Researcher: The binder covers a face of beta strands and their flanking loops, with basic side chains along one side. The target is eukaryotic translation initiation factor 1, pseudogene 8, from Amniota: MSAIQNLHSFDPFADASKGDDLLPAGTEDYIHIRIQQRNGRKTLTTVQGIADDYDKKKLVKAFKKKFACNGTVIEHPEYGEVIQLQGDQSKNICQFLIEIGLAKDDQLKVHGF

The starting design is a 63-residue minibinder with three helices: SPARRRRLRAELAMLDRAIANGDFASYEELAREANEGGNPDGPLTAEDIMETLRSLILEDLAQ

A model of the two together, with the target as the first chain:
């Protein structure tokens, strides 16, 4: 039983028709994972670019529970909803997003520092 | 686009003014929600949230 099936409104036919008209995988439509260090000790992770049809608030709740971290959704004027997590969660996020099928490895870009 | 950059600069100006004045009130409830669940790694503060948004805007403008 997948605890995440409620996070996405799924239409299996819509993706097939749209996916074929876009640029090749691994180009401009990345999910960006950024790690930032504040005050030399506090590490923060942001996740930008998850599609708007995902419920980011529910996704953050799953991250907080699974990764034992604090986190929220912030609003960027151009990127829209961006997930912010306490700590360096880059590995955890990548693994989780691939496991639930939200992203493939070539769609994730991890930025350091 | 010029319109995109204007929106980013406007938001940056508002964040810079709030941070300079020590005014984090707009993000205090969001910080409270972020910290629900008793995480041992320390809290996300309203200041952390605002500084992160500021950093993302600056990075976007630098491109």
């Amino acid at each position: 039983m997948s605890a995440i099936q409620n996070l996405h409104s799924f239409d299996p036919f819509a993706d097939a028709s749209k996916g074929d008209d876009l640029l090749p995988a691994g180009t401009e439509d990345y999910i960006h994972i950024r790690i930032q260090q504040r005050n030399g000790r506090k590490t923060l992770t942001t996740v930008q670019g998850i599609a708007d049809d995902y419920d980011k608030k529910k996704l953050v709740k799953a991250f907080k529970k699974k990764f034992a971290c604090n986190g929220t959704v912030i609003e960027h004027p151009e990127y829209g909803e961006v997930i912010q997590l306490q700590g360096d969660q880059s590995k955890n996020i990548c693994q989780f997003l691939i496991e639930i099928g939200l992203a493939k490895d070539d769609q994730l870009k991890v930025h350091g520092f | 686009s010029p319109a995109r950059r204007r929106r980013l600069r406007a938001e940056l100006a508002m964040l810079d003014r709030a941070i300079a004045n020590g005014d984090f009130a707009s993000y205090e409830e969001l910080a409270r929600e972020a910290n629900e669940g008793g995480n041992p790694d320390g809290p996300l503060t309203a200041e952390d949230i605002m500084e992160t948004l500021r950093s993302l805007i600056l990075e976007d403008l630098a491109q």

Modeller: Every structure and outcome here is a computed prediction, untested by experiment.

Researcher: What happens with binder substitutions glycine 42 to aspartate, leucine 44 to tryptophan and glutamate 59 to aspartate?

Modeller: That mutant scores far below the start. In the loop before helix 3, Asp42 gains a salt bridge to target Lys42, and Trp44 touches more of the sheet than leucine does. Asp59 keeps the bridge to target Arg34 but loses its packing there. Tryptophan may be too bulky, though its effect isn't isolated.

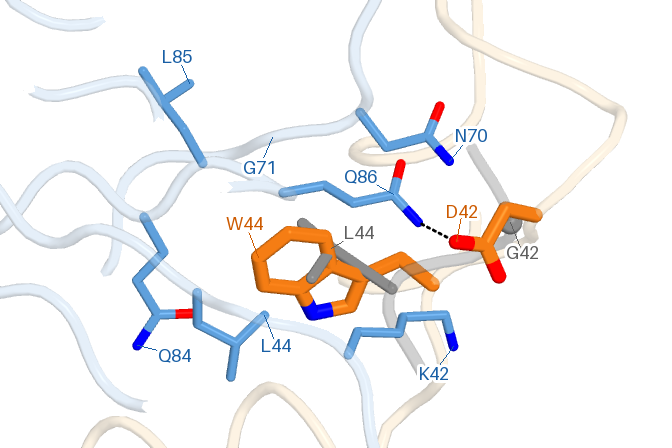
Leucine 44 to tryptophan and glycine 42 to aspartate, old side chains gray and new orange, with target residues including Lys42, Asn70 and Gln86 in blue. These views use one predicted model apiece and draw its polar contacts as dashes; the text counts only contacts that most of the models share.

Researcher: And arginine 4 to histidine with leucine 44 to proline?

Modeller: It comes out behind in the prediction. In helix 1, the shorter, mostly neutral His4 loses the salt bridge to target Glu78. Pro44 reaches target Gln84 but gives up Gly71 and Gln86. Either loss could matter.

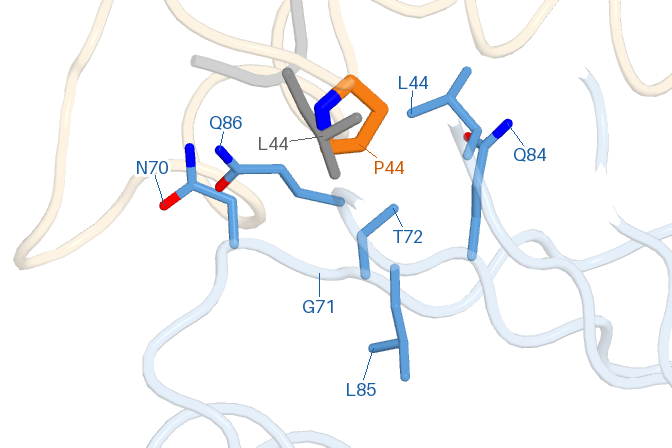
Leucine 44 to proline, near target Asn70, Gly71, Gln84 and Gln86.

Researcher: What about alanine 34 to tryptophan, isoleucine 49 to serine and glutamate 51 to tyrosine?

Modeller: Together they are predicted to be very harmful. Binder Ala34, in helix 2, hydrogen-bonds through its backbone to target Lys64 and Gly71. Tryptophan loses those bonds, perhaps by holding the helix away. Ser49 exchanges contact with target Thr72 for a bond to Gln84, while Tyr51 stays against target Arg38.

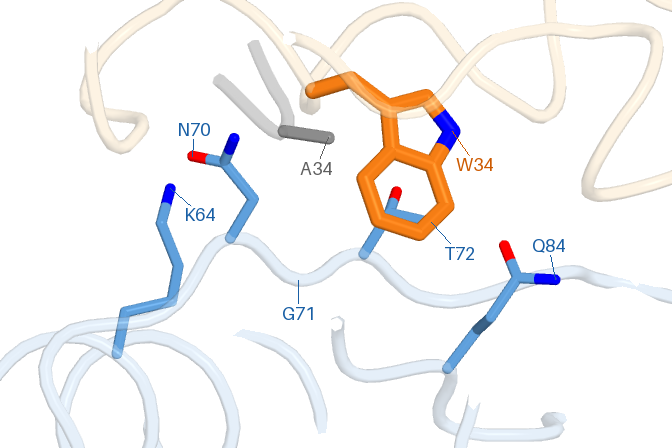
Alanine 34 to tryptophan, beside target Lys64, Asn70 and Gly71.

Researcher: Asparagine 35 to tyrosine with serine 55 to asparagine?

Modeller: This pair scores far below the start. Tyr35, in helix 2, loses asparagine's hydrogen bond to target Asn70. Binder position 55 only grazes target Gln36 with either side chain.

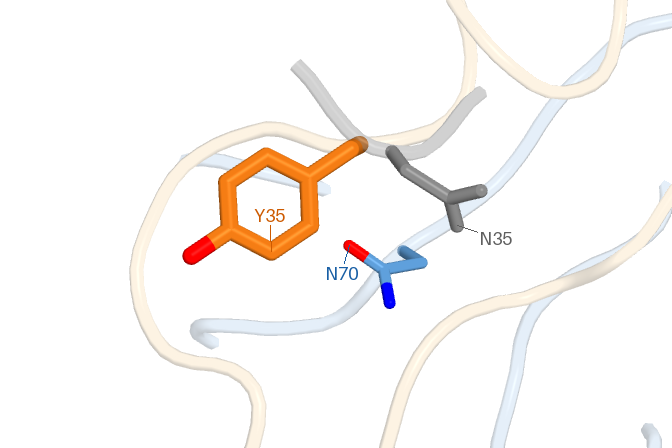
Asparagine 35 to tyrosine, beside target Asn70.

Researcher: How does methionine 14 to glutamate fare?

Modeller: It is predicted to be harmless, but brings no gain and isn't kept. Neither side chain at this helix 1 position has a lasting contact with the target.

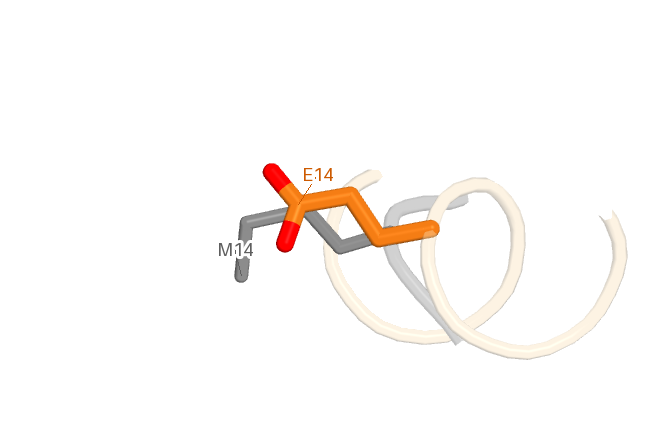
Methionine 14 to glutamate, with no target residue near enough to draw.

Researcher: And asparagine 35 to tyrosine alone?

Modeller: It falls far behind in the prediction, so it could account for the earlier pair's result. The bond to target Asn70 disappears again. A short amide probably reaches that partner in a way the long ring cannot.

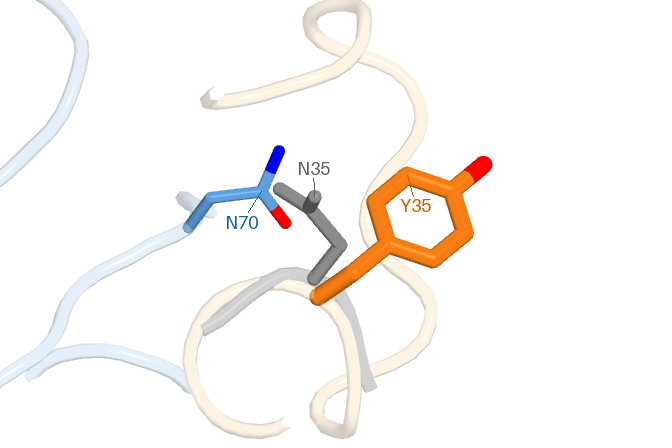
Asparagine 35 to tyrosine as a single substitution, with target Asn70.

Researcher: What of arginine 4 to histidine, leucine 44 to glycine and threonine 52 to asparagine?

Modeller: They are predicted to destabilize the complex greatly. Originally, Arg4 pairs with target Glu78, binder Leu44 covers target Asn70, Gly71 and Gln86, and Thr52 bonds to target Gln84. The mutant can't be placed reliably, so its contacts are unknown.

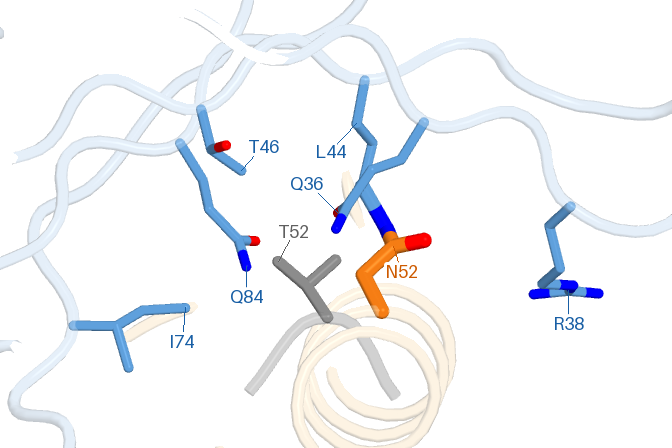
Threonine 52 to asparagine, near target Thr46, Ile74 and Gln84.

Researcher: Arginine 7 to lysine, leucine 8 to tyrosine and alanine 34 to serine?

Modeller: This mutant scores far below the start. It alters both the helix 1 patch facing target Glu78 and the close approach to target Gly71. Its position on the target is too uncertain to say what fails.

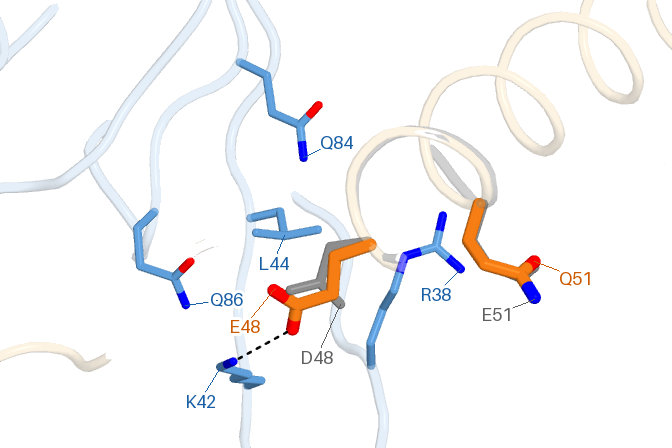
Aspartate 48 to glutamate and glutamate 51 to glutamine, near target Arg38 and Lys42.

Researcher: Before going further, how does that compare with aspartate 48 to glutamate plus glutamate 51 to glutamine?

Modeller: That helix 3 pair is predicted to be harmful relative to the start, though less so. Glu48 keeps the salt bridge to target Lys42 but loses Arg38, while Gln51 still touches that arginine without offering a charge. Both side-chain length and charge may matter at this basic patch. The larger setback belongs to the mutant carrying binder Lys7, Tyr8 and Ser34, and neither mutant is kept.

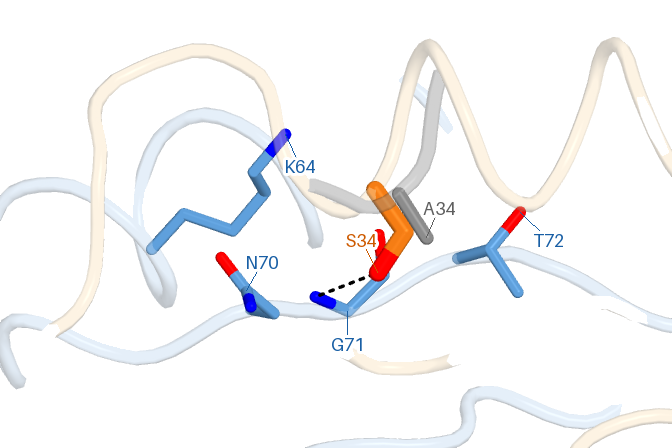
Alanine 34 to serine, near target Lys64, Gly71 and Thr72.

Researcher: What does isoleucine 57 to asparagine do?

Modeller: It comes out behind in the prediction. Ile57, in helix 3, rests against target His76 and Pro77, whereas asparagine offers a hydrogen bond to His76. That bond apparently doesn't repay the lost nonpolar contact.

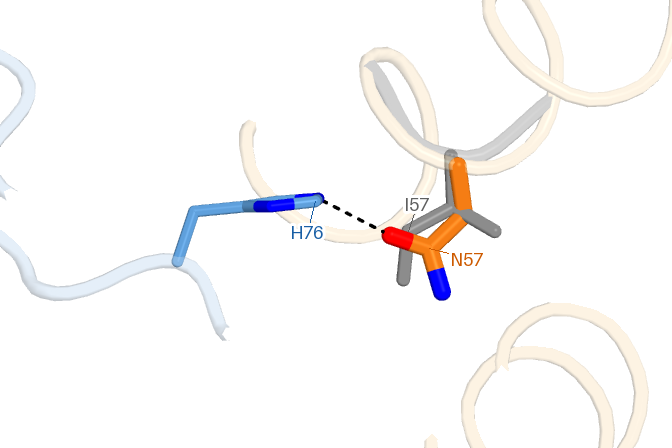
Isoleucine 57 to asparagine beside target His76, with the old binder laid onto the new pose.

Researcher: Glycine 38 to proline, leucine 44 to methionine and serine 55 to phenylalanine?

Modeller: The combination scores below the start. Met44 trades target Gly71 for Gln84 and Leu85, Phe55 settles against target Gln36, and Pro38 only skims target Asn70. Binder Asn39 loses its hold on target Cys69, so the loop may be distorted.

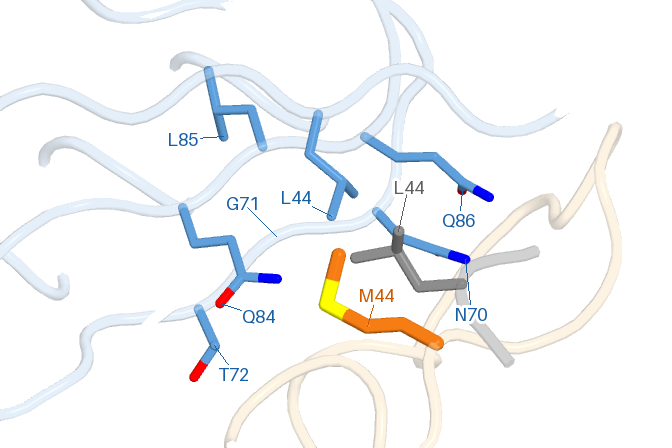
Leucine 44 to methionine, near target Asn70, Gln84, Leu85 and Gln86.

Researcher: And leucine 30 to alanine, asparagine 39 to histidine and glycine 42 to aspartate?

Modeller: This mutant comes out ahead in the prediction and becomes the best design so far. Asp42 keeps the backbone bond to target Asn70 and adds packing and a hydrogen bond with Gln86. His39 bonds to the backbone of target Ala68 instead of Cys69, and Ala30 makes little contact. Elsewhere, binder Glu11 shifts from target Pro77 to His76. No single substitution can take the credit.

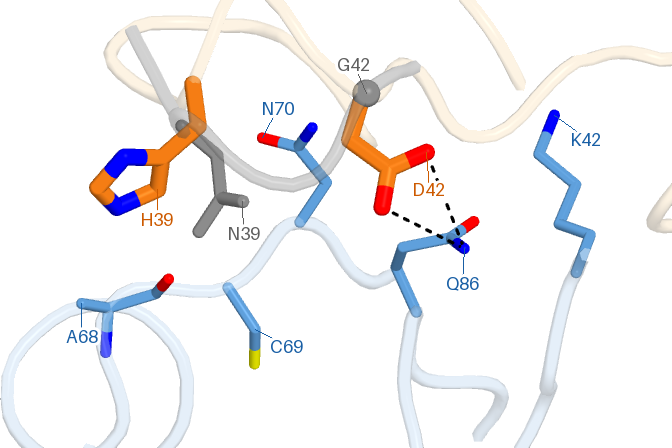
Asparagine 39 to histidine and glycine 42 to aspartate, with target Ala68, Cys69, Asn70 and Gln86.

Researcher: On that design, what about glutamate 47 to glutamine?

Modeller: It scores about level and isn't kept. Gln47 still lies against target Arg38 but loses the salt bridge, suggesting that this particular charge pair is dispensable.

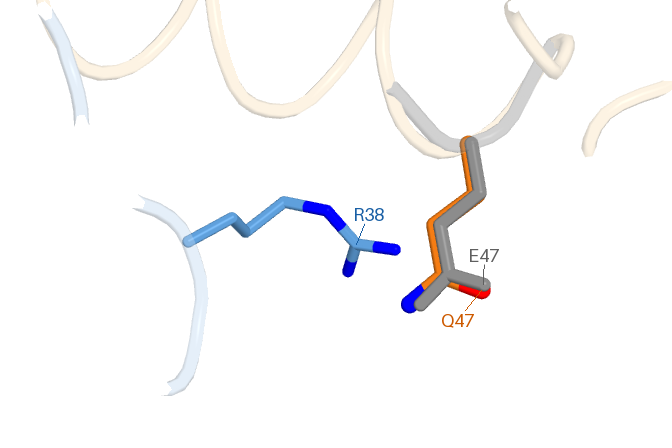
Glutamate 47 to glutamine, beside target Arg38.

Researcher: Alanine 34 to glycine?

Modeller: It is predicted to be helpful and is carried forward. Gly34 gives up alanine's packing against target Gly71 and Thr72 but keeps the backbone bonds to Lys64 and Gly71. New backbone bonds link binder Ala30 to target Thr72 and binder Pro43 to target Gln86. Glycine usually costs helix stability, but removing the methyl group may let this helix sit closer.

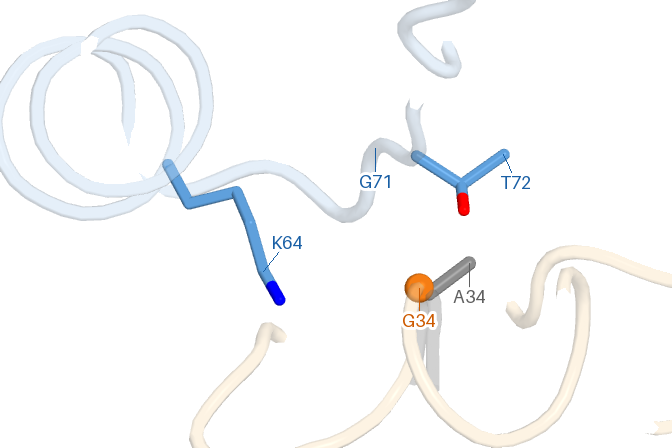
Alanine 34 to glycine, with target Lys64, Gly71 and Thr72.

Researcher: What about alanine 30 to leucine and histidine 39 to asparagine, both the starting residues?

Modeller: This mutant scores above the best design so far and replaces it. Leu30 trades a backbone bond to target Thr72 for side-chain contact with Thr72 and Ile74, a plausible home for a nonpolar group. Asn39 bonds to the backbone of target Ala68 and keeps the link to Asn70. Their contributions can't be separated.

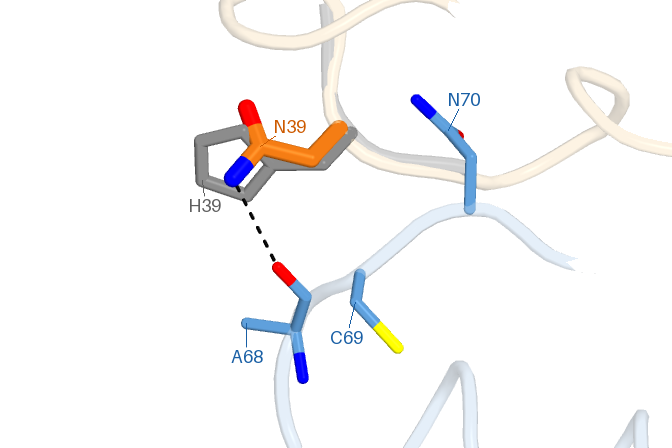
Histidine 39 to asparagine, beside target Ala68, Cys69 and Asn70.

Researcher: How does glutamate 11 to leucine fare?

Modeller: It is predicted to destabilize the complex greatly. Glu11 lies against target His76 and hydrogen-bonds to it. Leucine's side chain cannot make that bond and finds no lasting contact, so helix 1 probably loses a polar anchor.

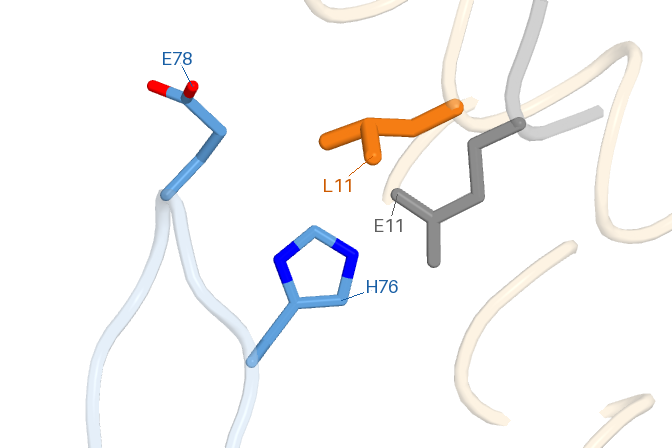
Glutamate 11 to leucine, near target His76 and Glu78.

Researcher: Arginine 4 to lysine with asparagine 39 to valine?

Modeller: The pair scores below the best design so far. Lys4 still touches target Glu78 but, despite its charge, forms no salt bridge. Val39 has no side-chain amide to bond with the backbone of target Ala68. Binder Glu11 and Asn35 also lose their hydrogen bonds, so the cost may be spread out.

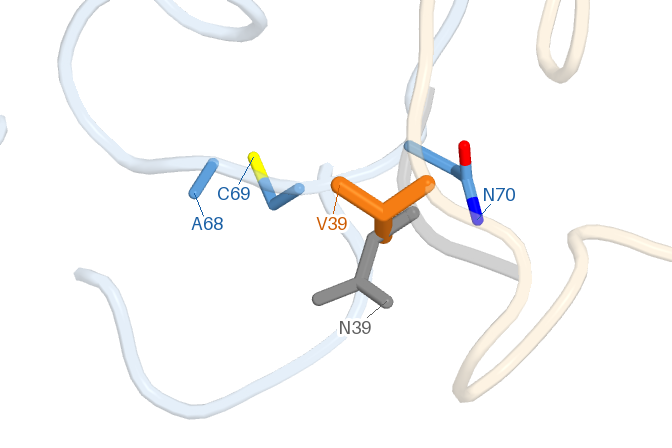
Asparagine 39 to valine, with target Ala68, Cys69 and Asn70.

Researcher: And glutamate 36 to arginine with aspartate 48 to asparagine?

Modeller: That comes out behind in the prediction. Arg36, in the loop, preserves the backbone bond to target Lys64. Neutral Asn48 still bonds to target Gln86 but loses the salt bridges to Arg38 and Lys42, which seems the likelier cause.

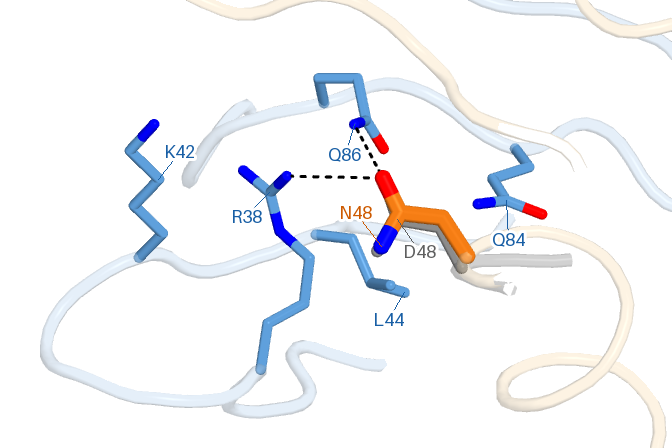
Aspartate 48 to asparagine, near target Arg38, Lys42 and Gln86.

Researcher: Leucine 30 to glutamate with leucine 44 to phenylalanine?

Modeller: Together they are predicted to be very harmful. Glu30 puts a charge against the target's nonpolar Ile74. Phe44 touches more of the sheet, but binder Pro43 and Asp48 lose their bonds to target Gln86, possibly through crowding.

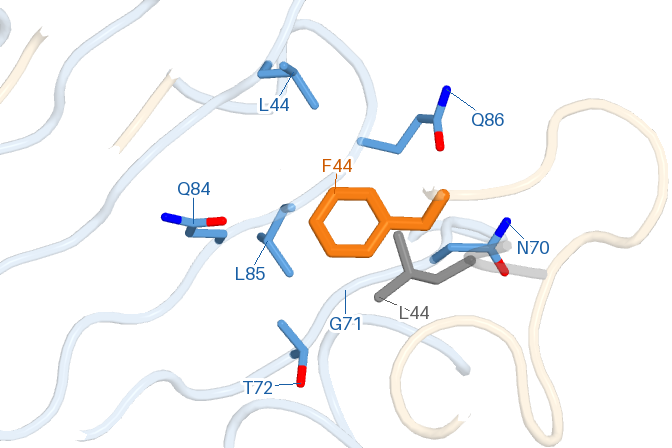
Leucine 44 to phenylalanine, near target Leu44, Asn70, Gln84 and Gln86.

Researcher: Which design is best overall?

Modeller: The one carrying only alanine 34 to glycine and glycine 42 to aspartate. It scores far above the start, with a confidently predicted interface: SPARRRRLRAELAMLDRAIANGDFASYEELAREGNEGGNPDDPLTAEDIMETLRSLILEDLAQ

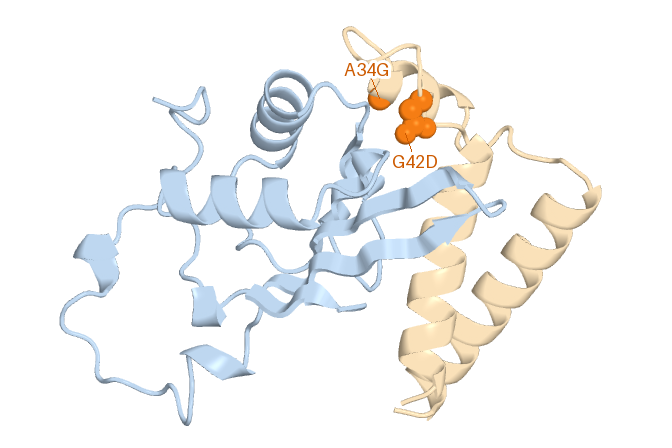
The final complex, target pale blue and binder pale orange, with the changed binder positions 34 and 42 as orange spheres.

Researcher: What does this target want from a binder?

Modeller: The predictions favor a close backbone fit against target Lys64 and the stretch from Ala68 to Thr72. On the binder, that means glycine at 34 and asparagine at 35, each supported by a single substitution. Leucine at 30 and 44, asparagine at 39 and aspartate at 42 also look favorable, though only from combined changes.

In helix 1, they favor Glu11 facing target His76, and probably Arg4 facing target Glu78. In helix 3, they favor nonpolar Ile57 by the target's His76 to Tyr79 loop, and probably the short, acidic Asp48 between target Arg38 and Lys42.

They argue against tyrosine at binder position 35, leucine at 11 and asparagine at 57. Every mutant with an aromatic ring at binder position 34 or 44 also scores far lower, even when the ring touches more of the target.